# Shaping a minibinder against a DUF3303 protein

The target was a DUF3303 domain-containing protein from Methanosarcinales. Its binding site combined a largely hydrophobic helix face, neighbouring strands and a second helix near the C-terminus.

Target sequence: MLFMDIITWDPKDHNEMWKRFEKWEYPEGIKVIGEWSDLSSCRHIVLYEVENAESYAEGMYPWLDICRFDSFPVMESGDVAKFMAEHMGYNPVV

Starting binder, a helical design of 64 residues: SMSFEDIIKKIRFDFLLEAAEVLAKRMGSKATYEQLRTVTKDNVDGGKTFQQTLNAILDVIRAN

Modelled complex:
């Protein structure tokens, strides 16, 4: 399952956040597709795949003391058409 | 066949409840399975987003 996380923290925690991130390794069940740091604020963005809910939770819980997560599942727009066709009985919109 | 909305609700419920159990364990919460199931179900059935439901789950975990 593909996820987008928008992660924020308070400016007072900036140095501790980056110190911890420097040593961070994603759990085996998480494949990072891309990640970006917002150069204008205390914000980080990650697009990733997870194998299961356990891997999702393992990647998040070590950060919940210092960061806020806006976390949501995503699907590529082209894949939405296939998903609709498979589960709704529609012909794909081409 | 299931509607798109019904499929999305099922995916949200199943995934978030499994994640909630792991989060509660790792965070040292005393929240019970029934508490986690109830908050997850109420938010999904109430039409909340995945993020809104996750935040409600975390509130229950932190309170216990």
């Amino acid at each position: 399952m593909l996820f987008m996380d928008i992660i924020t923290w308070d400016p007072k925690d900036h140095n501790e956040m980056w110190k911890r991130f420097e040593k961070w390794e994603y759990p085996e069940g998480i494949k990072v597709i891309g990640e970006w740091s917002d150069l204008s604020s205390c914000r980080h963005i990650v697009l990733y795949e997870v194998e299961n809910a356990e891997s999702y939770a393992e990647g998040m819980y070590p950060w919940l003391d210092i960061c806020r997560f806006d976390s949501f599942p995503v699907m590529e727009s082209g894949d939405v058409a296939k998903f609709m066709a498979e589960h709704m009985g529609y012909n794909p919109v081409v | 066949s299931m509607s798109f909305e019904d499929i999305i609700k099922k995916i949200r419920f199943d995934f978030l409840l499994e994640a909630a159990e792991v989060l509660a364990k790792r965070m040292g919460s005393k929240a019970t399975y029934e508490q986690l199931r109830t908050v997850t179900k109420d938010n999904v059935d109430g039409g909340k987003t995945f993020q809104q439901t996750l935040n409600a789950i975390l509130d229950v975990i932190r309170a216990n």

The binder met this site with its helices 1 and 3. Every structure and outcome here came from computation, and none was measured in an assay. Each variant was made from, and compared with, the best design so far, called the template. Changes were carried forward only when predicted binding improved.

## The strands and the central helix

The first change was Q51N, in binder helix 3, where the glutamine lay against target D70 and hydrogen-bonded to it. Predicted binding improved, and this variant became the template. The asparagine kept both interactions and added a hydrogen bond to the backbone of target S71, probably because its shorter side chain placed the amide better.

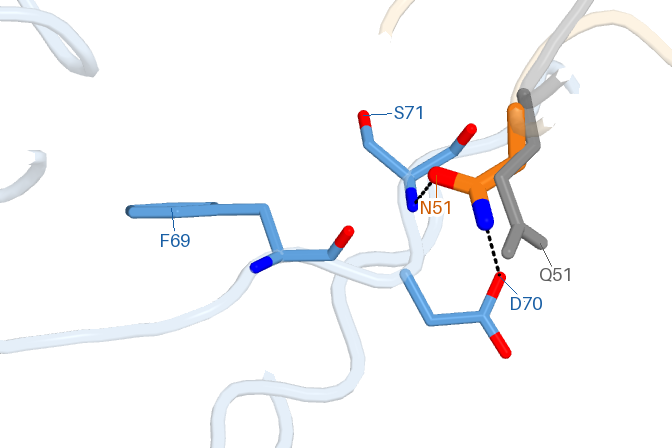
Q51N beside target F69, D70 and S71, with the old side chain gray, the new one orange and target residues blue. Only one of the repeated predictions is pictured each time, with dashes for its possible hydrogen bonds; only those that persist from model to model count as bonds in the text.

F50V replaced a binder ring that rested on target F3, Y56, S71 and P73. The predicted loss was large. Valine touched only S71, and binder N51 traded its hydrogen bond to target D70 for bonds to the F69 backbone. A small branched side chain apparently could not span this patch.

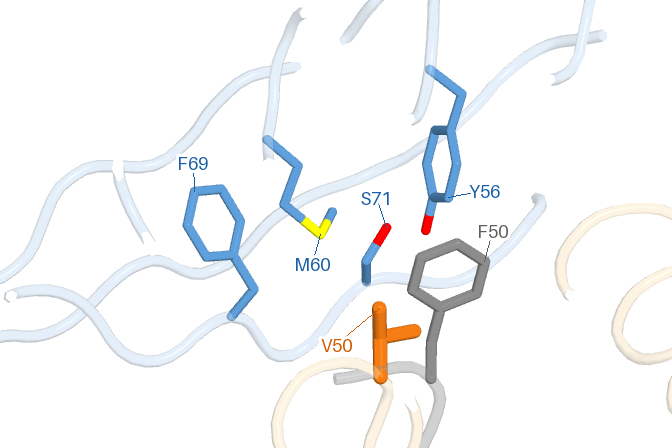
F50V near target Y56, M60, F69 and S71, with the old binder laid onto the new pose.

In binder helix 1, L23H changed a leucine lying against A57 and Y61 of the target's central helix. Predicted binding was reduced. Histidine kept both contacts and also reached target M60, so the cost may have come from putting a polar ring on a hydrophobic surface.

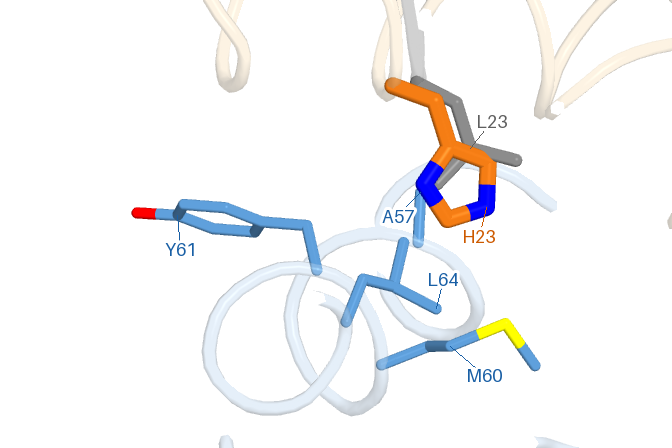
L23H with target A57, M60, Y61 and L64.

L23K+M27K+N55H altered the same leucine, a methionine touching target L64, and an asparagine that grazed target F69. This variant underperformed badly in silico. The binder shifted: its K23 touched only target Y61, K27 had no lasting partner, and H55 met target L64. Two charges on a hydrophobic face were a plausible cause, though the three changes were not tested separately.

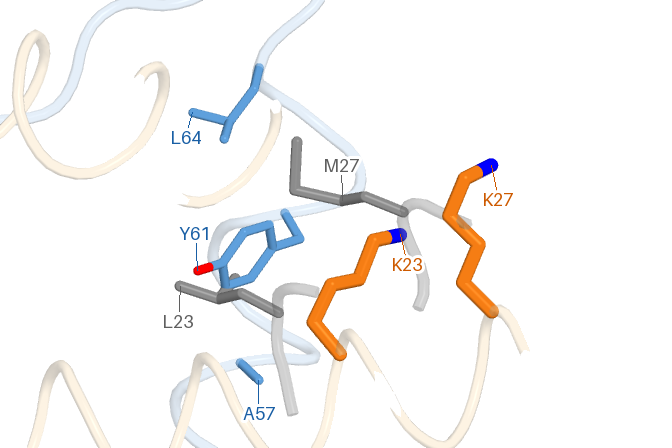
L23K and M27K with target A57, Y61 and L64.

F50Q put an amide in place of the ring covering target F3, Y56, S71 and P73. Predicted binding fell sharply. Glutamine reached only P73, and binder N51 lost its bond to the target S71 backbone. Together with the valine result, this suggested that the patch needed a broad hydrophobic side chain.

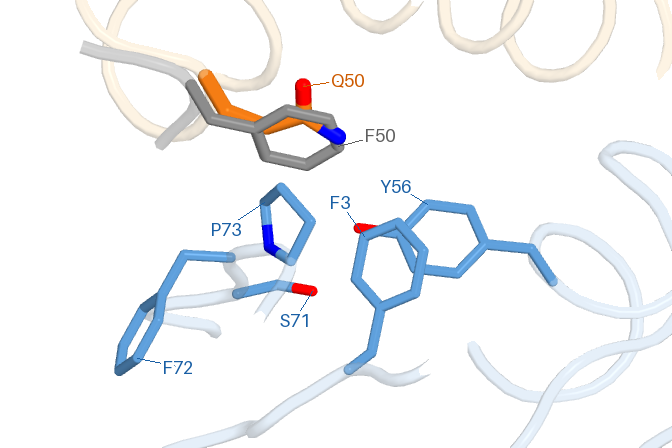
F50Q among target F3, Y56, S71, F72 and P73.

In A19G+R26H+N51T, the original alanine touched target Y56, the arginine lay on target Y61 and formed a salt bridge with E58, and the asparagine bonded to target D70 and S71. The result was a predicted loss. Threonine preserved both hydrogen bonds, whereas glycine left Y56 and histidine kept only Y61. That pointed toward the two helix 1 changes without isolating either.

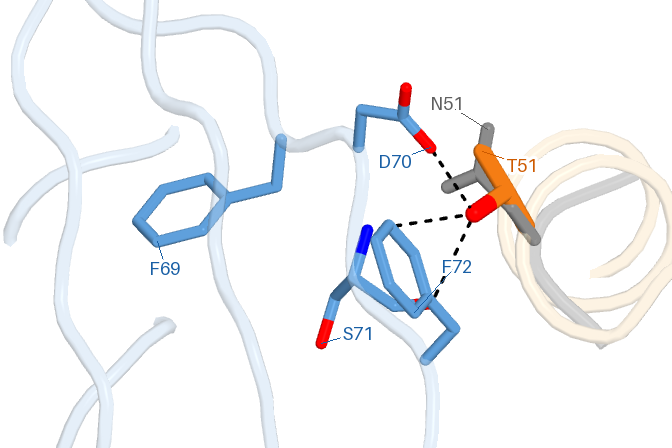
N51T beside target F69, D70, S71 and F72.

A19L enlarged the binder alanine facing target Y56. It underperformed the template in silico. Leucine added target A57, but binder M27 lost target L64 and binder N51 lost its hydrogen bond to target D70. Extra bulk between closely set helices may have disturbed the fit elsewhere.

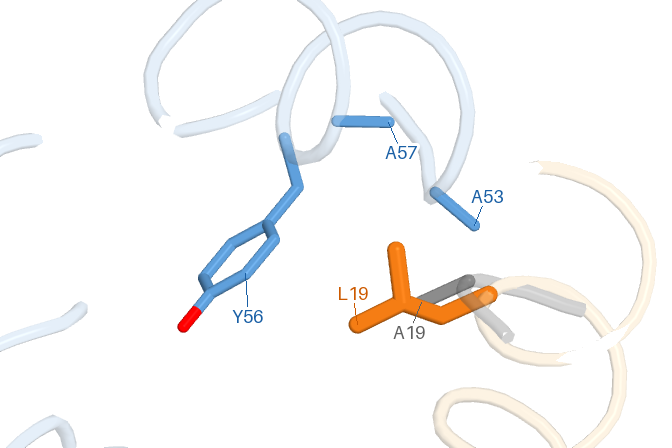
A19L against target A53, Y56 and A57.

## Along binder helix 1

F4Y added a hydroxyl to a binder ring that, in this template, touched target M84 and M88. Predicted binding was essentially unchanged. Tyrosine retained only M88, which suggested that this end of the interface tolerated some rearrangement.

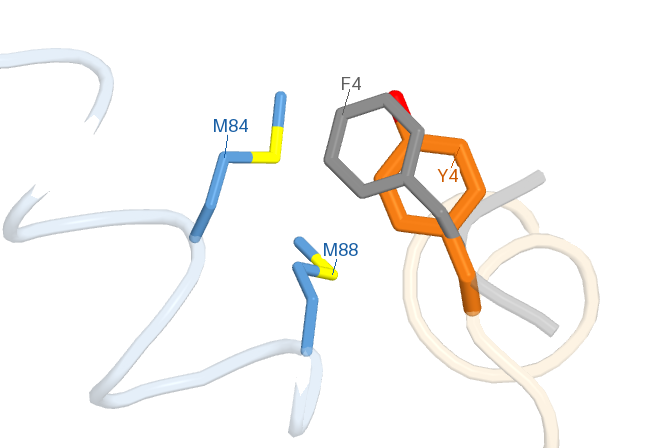
F4Y near target M84 and M88.

E18M+L23M+R62G replaced a glutamate that brushed target A53, the leucine on target A57 and Y61, and a helix 3 arginine bonded to the target L64 backbone. Together they reduced predicted binding. Binder M18 settled against A53, but M23 lost Y61 and G62 made no lasting contact. Either loss could have mattered, as could glycine's tendency to destabilize helices.

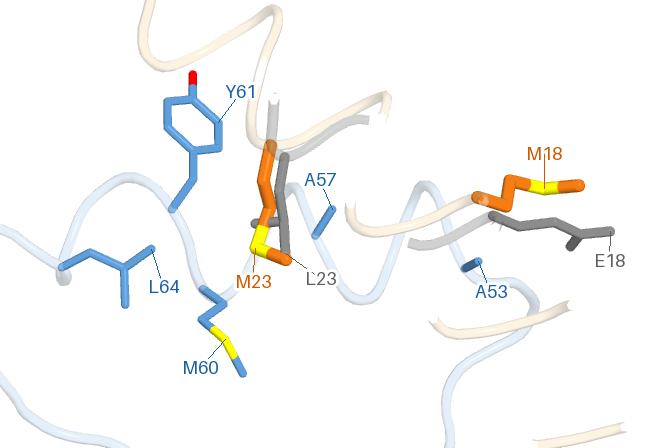
L23M and E18M with target A53, A57, M60, Y61 and L64.

I7V trimmed a binder residue that only skimmed target H87 and M88. The variant came out about level in silico. Valine contacted target F83 and H87, and binder I8 also reached F83, so added contacts did not guarantee a predicted gain.

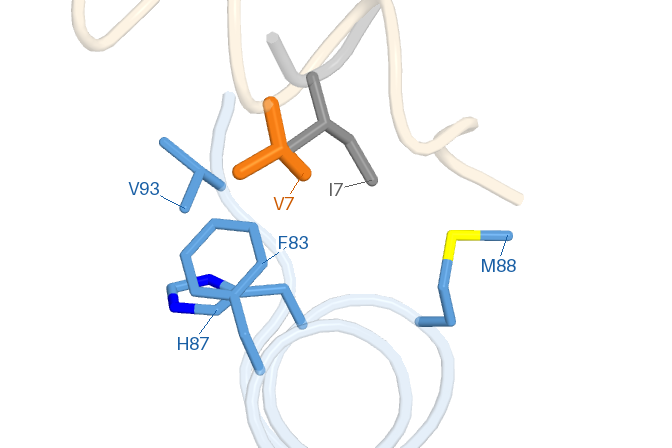
I7V near target F83, H87, M88 and V93.

R26Y exchanged the arginine that paired with target E58 and leaned on Y61. A predicted loss followed. Tyrosine still touched both and hydrogen-bonded to target E54 and E58, but the salt bridge was gone. This acidic patch seemed to prefer a positive charge to a neutral donor.

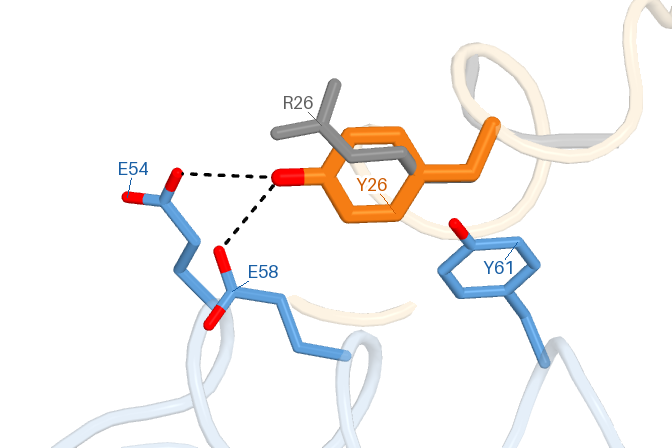
R26Y facing target E54, E58 and Y61.

## The strand backbone and the binder's periphery

I7Y+E21V+N51S changed the isoleucine near target H87 and M88, a glutamate with no regular target partner, and the asparagine bonded to target D70 and S71. The combination outperformed the template in silico and replaced it. Binder Y7 lay against target F83 and M88, S51 kept both hydrogen bonds, and binder N55 gained one to the target F69 backbone. Aromatic packing and a closer fit at the strand may both have helped, but no single change could be credited.

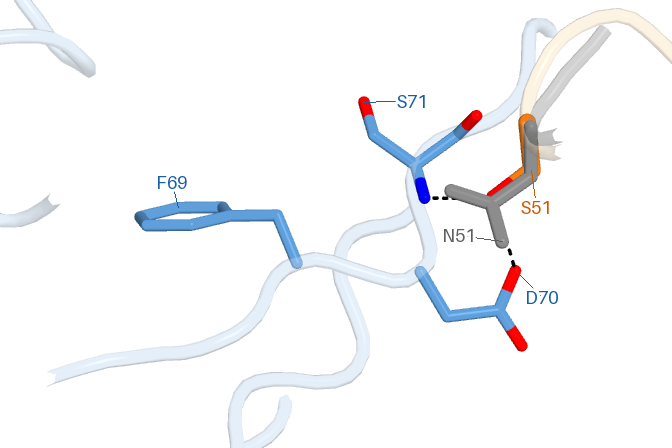
N51S beside target F69, D70 and S71.

S51Q restored the starting glutamine where serine bonded to target D70 and the S71 backbone. Predicted binding was greatly reduced. The D70 interactions survived, but the S71 bond disappeared, as did the bond from binder N55 to target F69. As in the starting design, glutamine appeared too long for this spot.

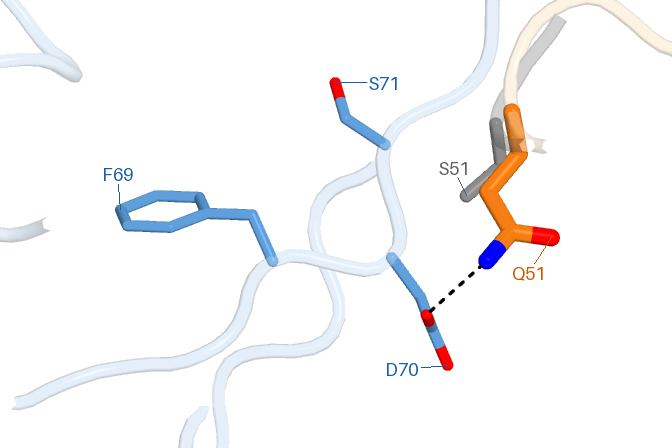
S51Q with target F69, D70 and S71.

T38S, in binder helix 2, altered a threonine that sat away from the target. It left predicted binding about the same. Serine likewise had no partner, and although binder Y7 slipped off target M88, that contact seemed dispensable.

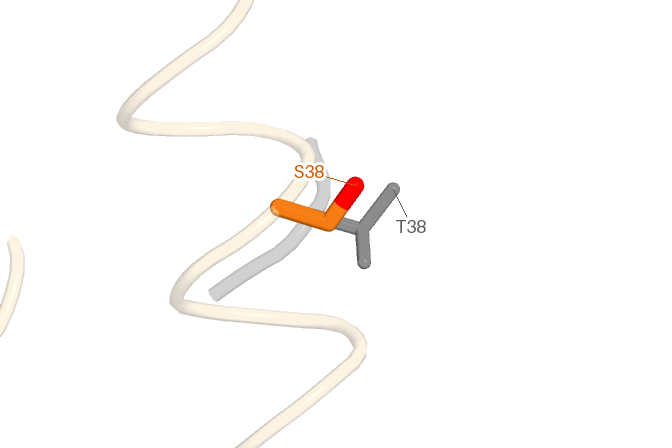
T38S, with no target residue close enough to be drawn.

## The aromatic centre

R26S+F50Y+N55S replaced the arginine paired with target E58, the ring on target F3, Y56, S71, F72 and P73, and the asparagine bonded to target F69. The variant underperformed in silico. Tyrosine kept the ring's contacts and added a hydrogen bond to Y56, while the serines gave up the salt bridge and the F69 bond. Those losses were the likelier cause, although tyrosine's own effect remained unknown.

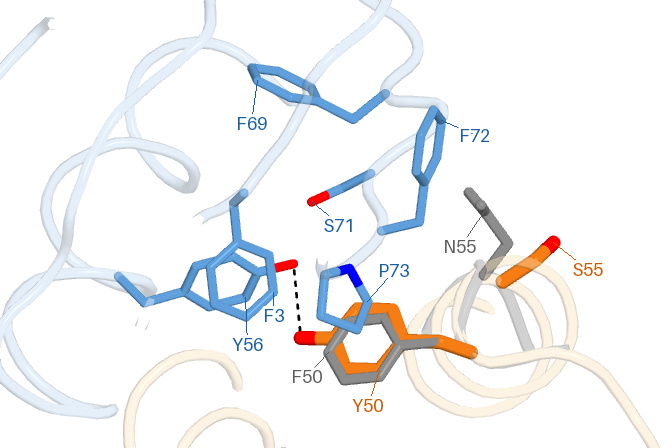
F50Y and N55S with target F3, Y56, F69, S71, F72 and P73.

F15D placed an acid where a binder ring touched target M1, F3, N52, A53 and Y56. Predicted binding declined. Aspartate made only glancing contact with M1, and binder F50 lost target Y56 and S71. The phenylalanine had probably both covered hydrophobic surface and helped position the binder's other central ring.

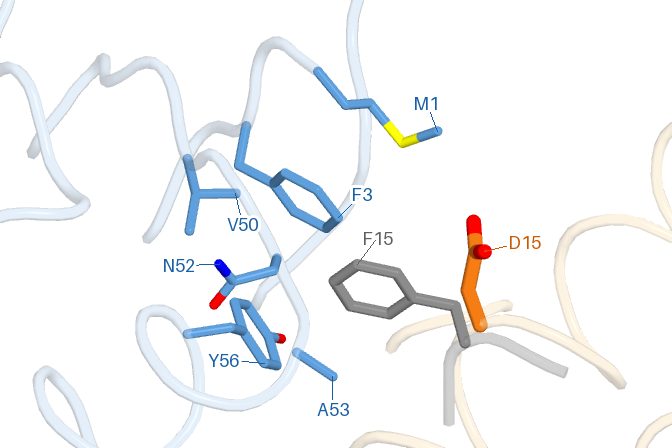
F15D among target M1, F3, V50, N52, A53 and Y56.

## Binder helix 1 and the target's helices

R12M changed a binder arginine that had no persistent contact with the target. It brought a predicted gain and was carried into the template. Methionine had no stable partner either, and binder Y7 lost target M88, so the contacts did not explain the result.

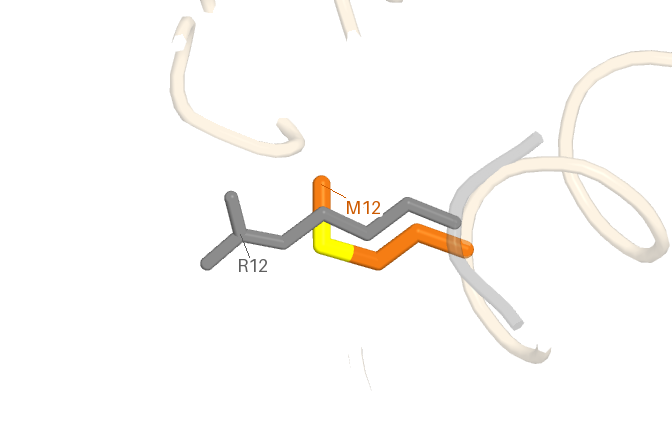
R12M, with no target residue near enough to show.

F4L swapped out the binder ring, now resting on target F83 and M84. Predicted binding hardly moved. Leucine held both contacts, suggesting that hydrophobic bulk was enough here without an aromatic ring.

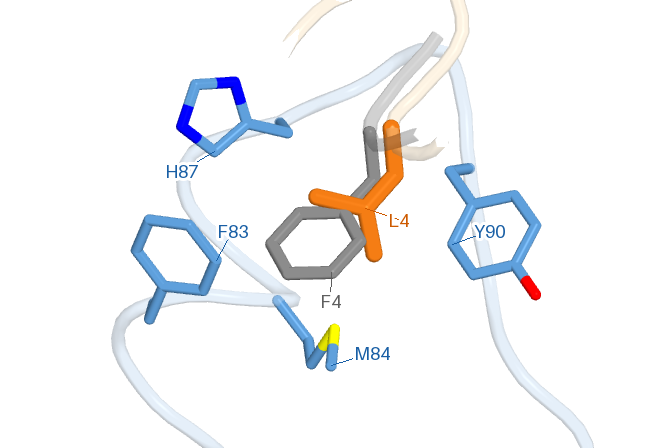
F4L near target F83, M84, H87 and Y90.

Y7Q+A19Q+L23V changed the tyrosine on target F83, the alanine on target Y56, and the leucine on target A57 and Y61. The outcome was a predicted loss. Binder Q7 traded F83 for a bond to the target H87 backbone, Q19 added target A53, and V23 kept both partners, while binder R62 lost its bond to target L64. Crowding at position 19 would fit the A19L result, but the other changes may have contributed.

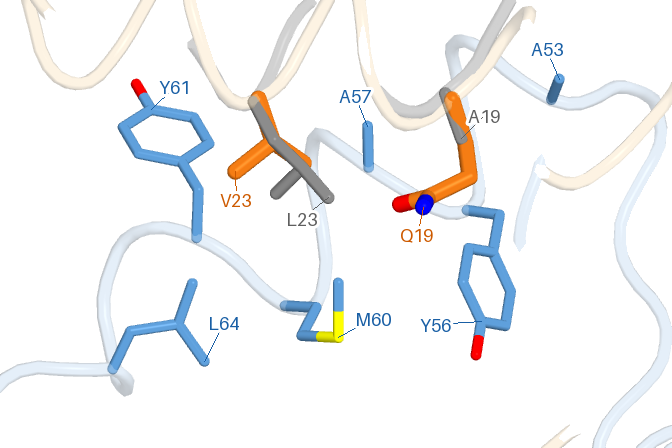
L23V and A19Q with target A53, Y56, A57, M60, Y61 and L64.

## The whole interface

The best design came from the R12M variant and carried I7Y+R12M+E21V+Q51S relative to the start. Its predicted binding was greatly improved over the starting design, and its interface was modelled with confidence.

Final sequence: SMSFEDYIKKIMFDFLLEAAVVLAKRMGSKATYEQLRTVTKDNVDGGKTFSQTLNAILDVIRAN

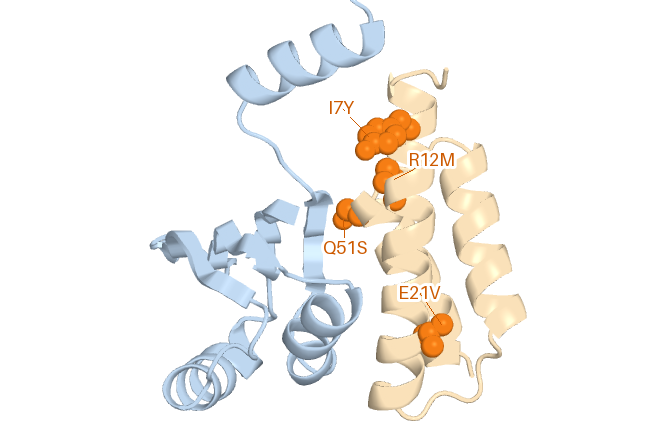
The final complex, with the target pale blue, the binder pale orange and side chains that differ from the start as orange spheres.

The predictions favored large hydrophobic rings at binder positions 15 and 50, both meeting target F3 and Y56. Along the target's central helix, they favored a small alanine at binder position 19, leucine at 23, and arginine at 26 to pair with target E58. Binder V22, M27, L54 and L58 completed that hydrophobic face, though none was varied alone.

At the strand, the preference was for a short polar side chain at binder position 51, serine or asparagine, able to bond to both target D70 and the S71 backbone. The best design also bonded to the target backbone through binder N55 and R62. Binder positions 4 and 7 accepted several hydrophobic or aromatic residues, and methionine was favored over arginine at 12 for no evident reason.

The predictions argued against glutamine at binder position 51, small or polar non-aromatic replacements for the central rings, extra bulk at 19, polar or charged residues at 23, and removing the positive charge at 26.